Interviewer: The target is a DNA alkylation repair enzyme, possibly one domain of it, and the binder is a 66-residue minibinder. The surface it covers is mostly helical, with many basic side chains, a few exposed aromatics and a short loop. These are the two starting sequences.

Target: MEAPEILAALRTQANPVDVAGMARYGISTNGTLGVPVKALRELAKSIGRDHRLALDLWDSGIHEARILATIIDDPALVTKRQMDRWARDFDSWDVCDQACQNLFRYTPHAWEMAAKWSAARPEFVRRTGFALMAGLAVKSKSAPREYFESFLPLIAAASTDPRNMVKKSVAWARRTVTHRLAMSNS

Starting binder: MTFEEFEALSPEEKFNFFEFMRDNGFDLFMDFVDALTLEQKRKLKKDVKKAGFDELLALLGGVDDQ

Modelled complex:
């Protein structure tokens, strides 16, 4: 499928009532259709992995197209430049978190970018650093213990950031990283 | 939703709640958890583990070992 065909399919599933509900949860309504993530995951099954299509969907600016892009992209083809650009585009925490869970944690750049973004000034970029730490802590079964230990001072350094999106992601990273370290001791 | 309302859900409804929280609401799930007593967290942890949501289980790990 090509991007215009997919965008048309998403628009047929648009739900303005669900858009209003999404705003209550702090999800950006700019470019938002109200399509549930479950429907996006079903559509992604028919698409498979397609890096070029993921880039085209992201560039549409549509909220659900960006989530779909994170599901269908190929982690092996994702570059650090792409990761930085997408992180700077975030305007809501759910797209940020979906990108980390669906895509970024599976790239060869995940550890470097988590550390880099944890020190970044823009609110959503910094959130992405800690959301990525959390995603790595859950899924990186074979990673050396010292990699997770290296996140602890970065989490501590951000613990005083008063911005809500950062505060929540720091708490998320702290809980998941400390849980992962506790599991690897046993 | 209160913990009492959550506990009254069927296993399928609990699965759908966890799926929604994983996909849309980690911040909301943390707020839900942070409002619970230790006993309620233990019950929730059992349900999350049984349903197989590792991402949510990781958010419960430090509080539930008792």
């Amino acid at each position: 499928m090509e991007a215009p065909e997919i965008l048309a399919a998403l628009r047929t599933q648009a739900n303005p009532v669900d858009v209003a509900g999404m705003a209550r949860y702090g999800i950006s309504t700019n470019g938002t259709l109200g399509v549930p993530v479950k429907a996006l995951r079903e559509l992604a099954k028919s698409i498979g992995r397609d890096h070029r299509l993921a880039l085209d969907l992201w560039d549409s600016g549509i909220h659900e197209a960006r989530i779909l892009a994170t599901i269908i992209d190929d982690p092996a083809l994702v570059t650090k430049r792409q990761m930085d650009r997408w992180a700077r585009d975030f305007d809501s925490w759910d797209v940020c978190d979906q990108a980390c869970q669906n895509l970024f944690r599976y790239t060869p750049h995940a550890w470097e970018m988590a550390a880099k973004w944890s020190a970044a000034r823009p609110e959503f970029v910094r959130r992405t650093g800690f959301a990525l730490m959390a995603g790595l802590a859950v899924k990186s079964k074979s990673a050396p213990r010292e990699y997770f230990e290296s996140f602890l001072p970065l989490i501590a350094a951000a613990s005083t950031d008063p911005r809500n999106m950062v505060k929540k992601s720091v708490a998320w990273a702290r809980r998941t990283v400390t849980h992962r370290l506790a599991m690897s001791n046993s | 939703m209160t913990f009492e309302e959550f506990e009254a859900l069927s296993p399928e409804e609990k699965f759908n709640f966890f799926e929604f929280m994983r996909d849309n609401g980690f911040d909301l799930f943390m707020d839900f958890v942070d409002a619970l007593t230790l006993e309620q967290k233990r019950k929730l942890k059992k349900d999350v583990k049984k349903a197989g949501f590792d991402e949510l289980l990781a958010l419960l790990g430090g509080v539930d070992d008792q």

Interviewer: What holds the starting design there?

Designer: Mostly the binder's second helix. Its acids face the target's bases: Glu19 pairs with Lys38, Asp23 with Arg41, Asp27 with Arg127, Asp31 with Lys168 and Asp34 with Arg175. Between them, the binder's Phe20 and Leu28 touch the target's Tyr25, while Phe26 and Met30 lie against its Trp172. The binder's fourth helix adds Glu55, paired with Arg105, plus Ala58 on Thr176 and Leu59 on Trp172. One awkward spot is the binder's Arg22, which sits near the target's Arg41. The structures are models, and binding effects are predicted by scoring those modelled interfaces, not measured.

Interviewer: Trial 1 combines three mutations in the binder: Asp23 to Ser, Ala58 to Leu and Leu59 to Tyr. What is the expected effect on binding?

Designer: Expected to diminish it, so the starting design stays the parent. In the parent, Asp23 touches Val37, forms a salt bridge with Arg41 and makes a backbone hydrogen bond to Gln98. Ala58 and Leu59 cover Thr176 and Trp172. The model can't place the variant with confidence, so its new contacts are unknown. Serine has no charge to offer Arg41, which probably hurts, but the three mutations can't be separated.

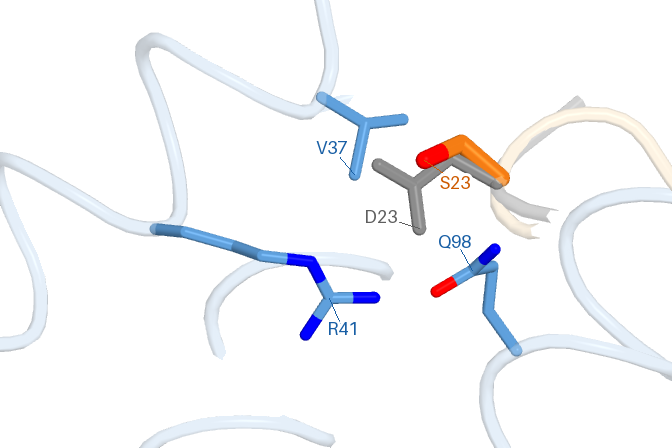
Asp23 to Ser, with the old side chain in gray, the new one in orange and target residues Val37, Arg41 and Gln98 in blue, the variant laid onto the earlier design's pose. In every panel, a dashed line is a polar contact in that particular model; a bond that most other predictions lack is treated as absent in the text.

Interviewer: Trial 2 takes Asp23 to Arg, Leu28 to Met and Gly61 to Ala. Would this variant be preferred over the parent?

Designer: No, the parent is the better predicted binder and is kept. Asp23 has the contacts I just described, Leu28 touches Tyr25, and Gly61 only grazes His179. No reliable pose emerges for the variant. Arginine at 23 would put positive charge near the target's Arg41, a likely source of repulsion, though the other two mutations came along with it.

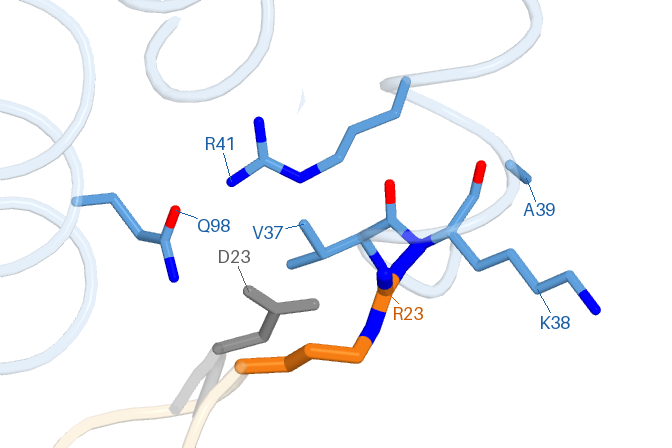
Asp23 to Arg beside target residues Val37, Lys38, Arg41 and Gln98.

Interviewer: Trial 3 is Phe26 to Ala, Asp31 to Ser and Gly61 to His. Is it a tighter or a looser binder than the parent?

Designer: Looser, by prediction, and the parent stands. Phe26 covers Gln101 and Trp172, and Asp31 pairs with Lys168. Again the variant has no trustworthy placement. Alanine offers far less surface to Trp172, and serine can't form the salt bridge. Either loss could matter; the trial doesn't say which does.

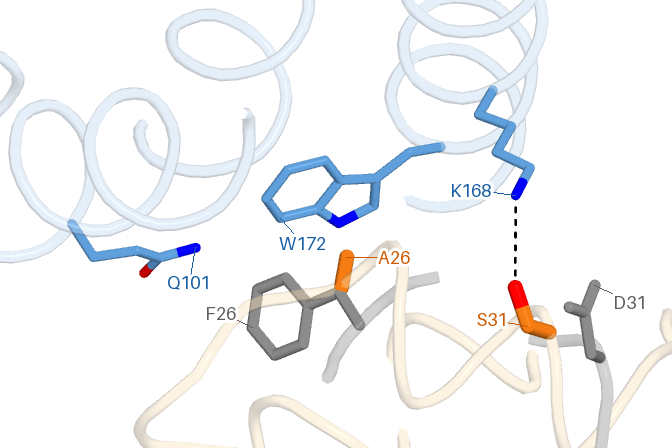
Phe26 to Ala and Asp31 to Ser, with target residues Gln101, Lys168 and Trp172.

Interviewer: Trial 4 is a single mutation, Leu28 to Met. Does it compromise binding?

Designer: No, predicted binding is about the same, and the parent is unchanged. Leu28 touches the target's Tyr25, and Met28 does too. One flexible nonpolar side chain seems to stand in for another.

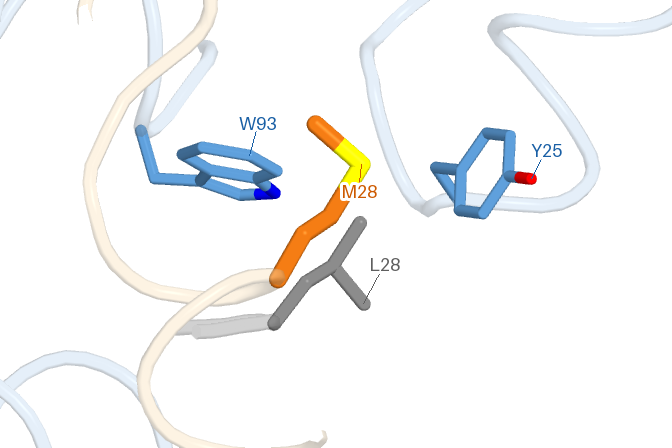
Leu28 to Met near target residues Tyr25 and Trp93.

Interviewer: Trial 5 is Asp23 to Tyr, alone. What is the expected effect?

Designer: Expected to diminish binding; the parent stays. Here position 23 is isolated, so the loss belongs to this mutation. Asp23 gives up its place against Val37 and beside Arg41, and the model offers no dependable pose for Tyr23. Tyrosine is larger and lacks the negative charge that answers Arg41, which probably explains the drop.

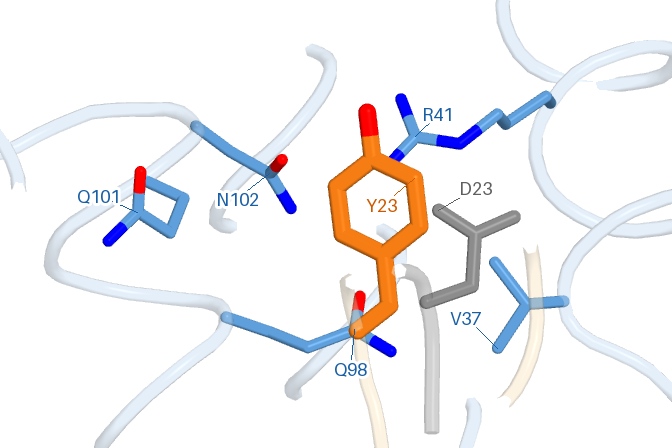
Asp23 to Tyr among target residues Val37, Arg41, Gln98, Gln101 and Asn102.

Interviewer: Trial 6 goes back to position 28, with Leu28 to Val. Would it be preferred over the parent?

Designer: Neither is predicted to bind better, so the parent remains. Val28 keeps the contact with Tyr25. Elsewhere, the binder's Phe26 loses its contact with Gln101, with no visible cost. Position 28 seems content with a nonpolar side chain of more than one shape.

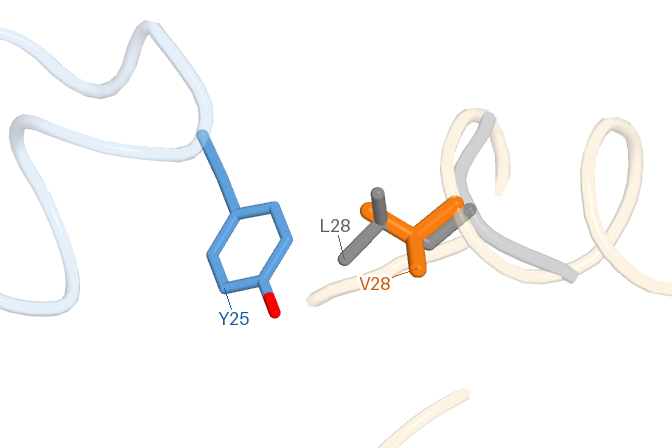
Leu28 to Val beside target residue Tyr25.

Interviewer: Trial 7 groups Phe20 to Leu, Asn24 to Asp and Met30 to Lys. Tighter or looser?

Designer: Much looser, by prediction; the parent is kept. Phe20 lies on Tyr25, Asn24 brushes Val37, Trp93 and Gln98, and Met30 covers Trp172. The variant's pose is too uncertain to read. Lys30 would bring a positive charge to a spot near the target's own bases, a plausible problem, but the group hides each mutation's share.

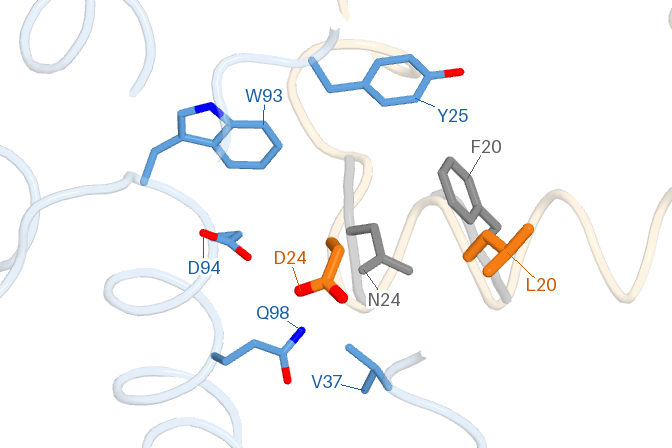
Asn24 to Asp and Phe20 to Leu, laid onto the earlier design's pose, with target residues Tyr25, Val37, Trp93, Asp94 and Gln98.

Interviewer: Trial 8 has Gly25 to Leu, Asp31 to His and Leu59 to Glu. Does that compromise binding?

Designer: Yes, severely, according to the prediction, and the parent stays. Gly25 lies close to Trp93 with only slight contact, Asp31 pairs with Lys168, and Leu59 covers Trp172. The model gives no firm placement for the replacements. His31 lacks aspartate's negative charge and Glu59 puts charge where a nonpolar side chain sat, so both are suspects, as is the bulk added at 25.

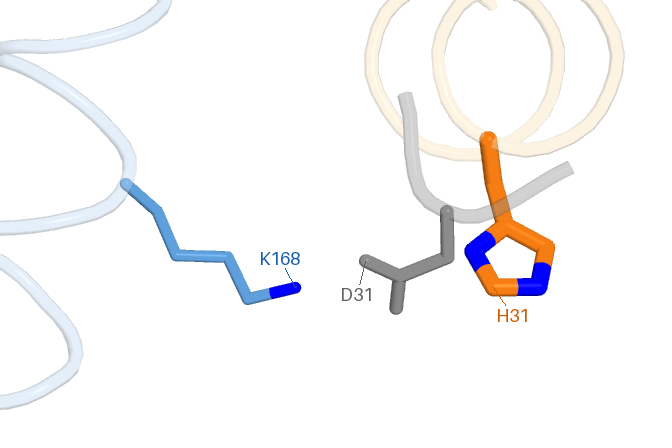
Asp31 to His, laid onto the earlier design's pose, with target residue Lys168.

Interviewer: Trial 9 tests Phe20 to Leu by itself. What is the expected effect on binding?

Designer: Expected to enhance it, so this variant becomes the parent. Phe20 touches only Tyr25; Leu20 touches Tyr25 and also Ile27 in the target's loop. The binder's Asn24 gains contact with Ile27 as well. The smaller leucine may simply suit this spot better. It also suggests that the trouble in trial 7 came from the other mutations there.

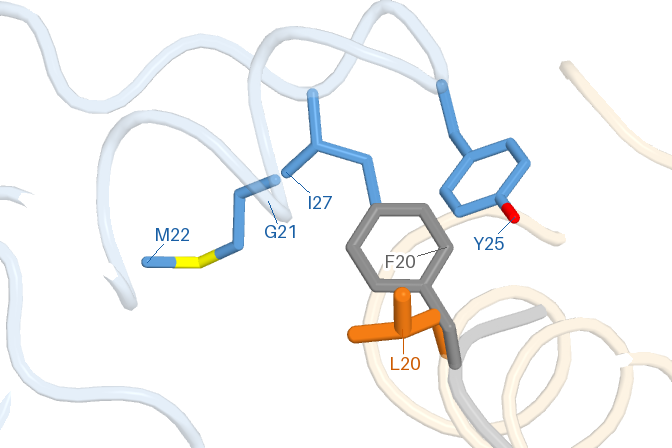
Phe20 to Leu with target residues Gly21, Met22, Tyr25 and Ile27.

Interviewer: Onto the Leu20 parent, trial 10 puts Ala58 to Ser. Is it preferred?

Designer: No; neither is predicted to bind better, and the parent holds. Ala58 has only light contact with Val138, Arg175, Thr176 and His179, while Ser58 settles against Thr176. Serine is small and polar, so it probably fits without disturbing much.

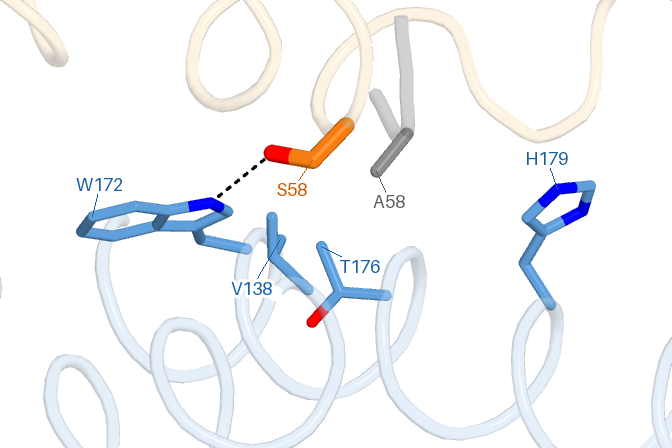
Ala58 to Ser near target residues Val138, Trp172, Thr176 and His179.

Interviewer: Trial 11 is Asp54 to Gly. Tighter or looser than the parent?

Designer: Looser, by prediction, so the parent stays. Asp54 makes only a faint contact with Val138, and Gly54 has no lasting one. Leu20, on another helix, also loses Ile27. Those changes don't really explain the result. Glycine's flexibility within a helix might contribute, but that is a guess.

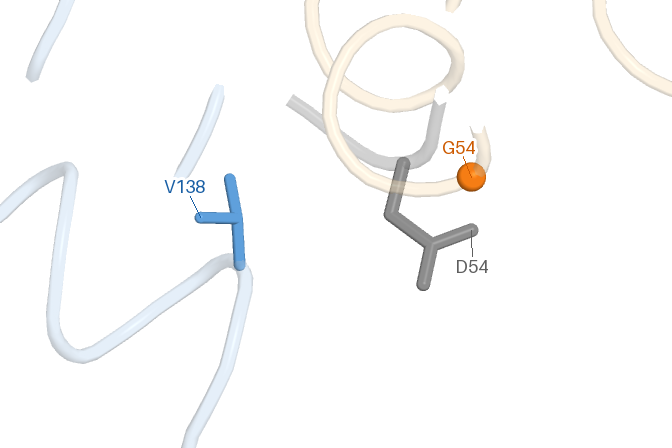
Asp54 to Gly near target residue Val138.

Interviewer: Trial 12 is Phe26 to Met. Does it compromise binding?

Designer: It doesn't; binding is predicted to strengthen, and the new parent carries both Leu20 and Met26. Phe26 lies against Trp172 in the previous parent, and Met26 does the same. The listed contacts don't show where the gain comes from. Methionine's flexibility may let it fit more easily while staying nonpolar.

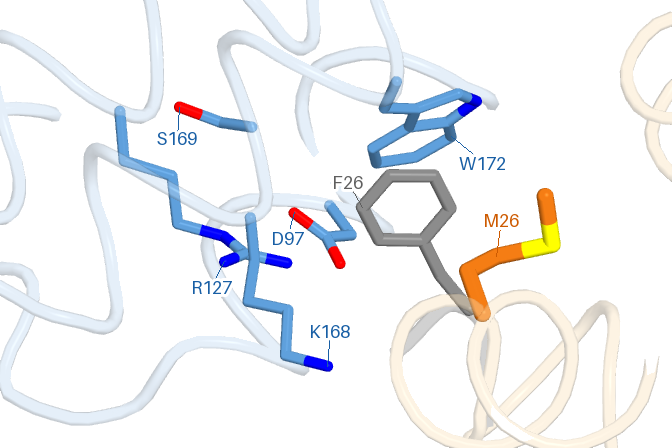
Phe26 to Met among target residues Asp97, Arg127, Lys168, Ser169 and Trp172.

Interviewer: Trial 13 returns Leu20 to Phe and adds Asp31 to Asn and Gly61 to Val. What is the expected effect?

Designer: Expected to diminish binding greatly; the parent is retained. Leu20 now touches Met22, Tyr25 and Ile27, Asp31 pairs with Lys168, and Gly61 skims His179. The variant can't be placed confidently. Asn31 is close to aspartate in size but uncharged, so losing the salt bridge is a likely factor. Restoring Phe20 also fits a loss, given trial 9, but the shares can't be divided.

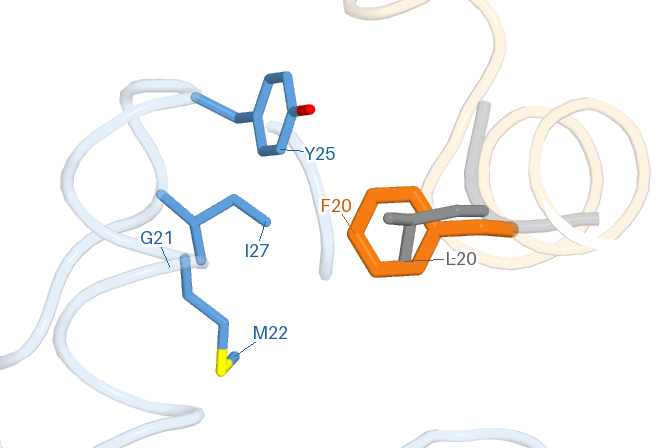
Leu20 to Phe with target residues Gly21, Met22, Tyr25 and Ile27.

Interviewer: Trial 14 joins Arg22 to Gln, Leu28 to Ile and Ala58 to Ser. Would it be preferred over the parent?

Designer: Yes, it is the better predicted binder, and all three mutations carry forward. Arg22 sits near the target's Arg41, like charge facing like; Gln22 is neutral and lightly meets Gln98 and Gln101. Ile28 settles on Ile27, and Ser58 keeps Thr176 while adding a hydrogen bond to Trp172. Elsewhere, Glu19 gains a salt bridge with Arg41, Met21 touches Tyr25 and Asn24 hydrogen-bonds to Asp94, while Leu59 loses Arg175. Relieving the repulsion at 22 is an attractive explanation, but the credit belongs to the group.

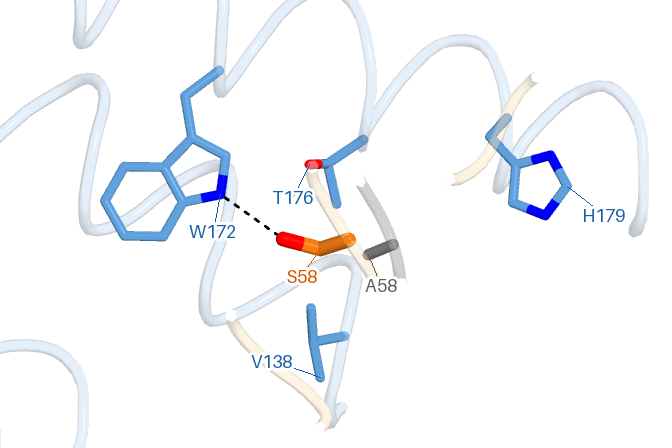
Ala58 to Ser with target residues Val138, Trp172, Thr176 and His179.

Interviewer: Trial 15 is Met21 to Gln, Asp34 to Arg and Asp54 to Ser. Tighter or looser?

Designer: Far looser, by prediction, and the parent is unchanged. Met21 touches Tyr25, Asp34 pairs with Arg175, and Asp54 pairs with Lys139 in this parent. The variant yields no pose worth interpreting. Arg34 would face Arg175 with matching charge, probably a serious fault, though the other two mutations may add to it.

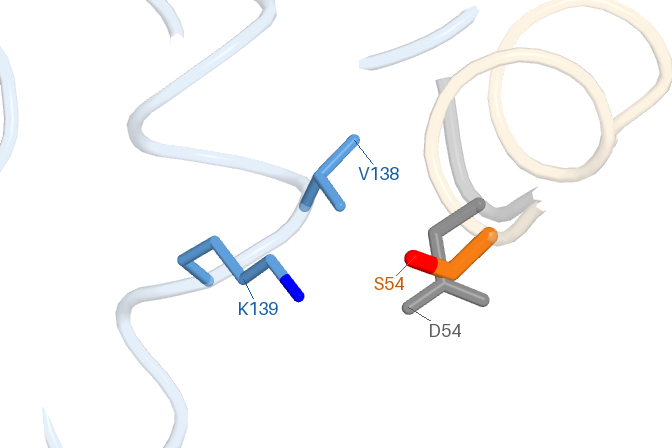
Asp54 to Ser, laid onto the earlier design's pose, with target residues Val138 and Lys139.

Interviewer: Which design is best overall, then?

Designer: The parent from trial 14, with Leu20, Gln22, Met26, Ile28 and Ser58. It is predicted to bind far better than the starting design, and its modelled interface is confident.

Final binder: MTFEEFEALSPEEKFNFFELMQDNGMDIFMDFVDALTLEQKRKLKKDVKKAGFDELLSLLGGVDDQ

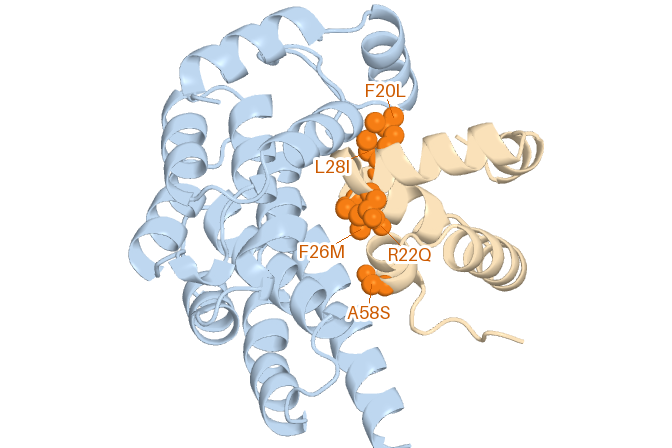
The whole final complex, with the target in pale blue, the binder in pale orange and the side chains that differ from the start as orange spheres.

Interviewer: What does this target want from a binder?

Designer: The predictions favor an acidic, nonpolar-studded helix. Keep Asp23 opposite Arg41: Tyr fails there alone, and Ser and Arg fail in groups. Asp31 and Asp34 answer Lys168 and Arg175, and every replacement tried there sits in a losing group, so keeping the negative charge is the cautious choice. Asp27 and Glu55, untested, pair with Arg127 and Arg105. Keep Asp54 too; Gly alone is worse there, though the reason is unclear.

Around Tyr25 and Ile27, position 20 favors Leu over Phe. Position 28 accepts Leu, Met or Val about equally, and Ile appears in a winning group. Against Trp172, position 26 favors Met over Phe, while Met30 and Leu59 are best left nonpolar, though only grouped trials speak to them. Ser58 is neutral alone and part of a winning group later. Avoid adding positive charge beside the target's arginines and lysines; neutral Gln22 is consistent with that, but unproven by itself. The changes at Gly61 never appear alone, so they teach little.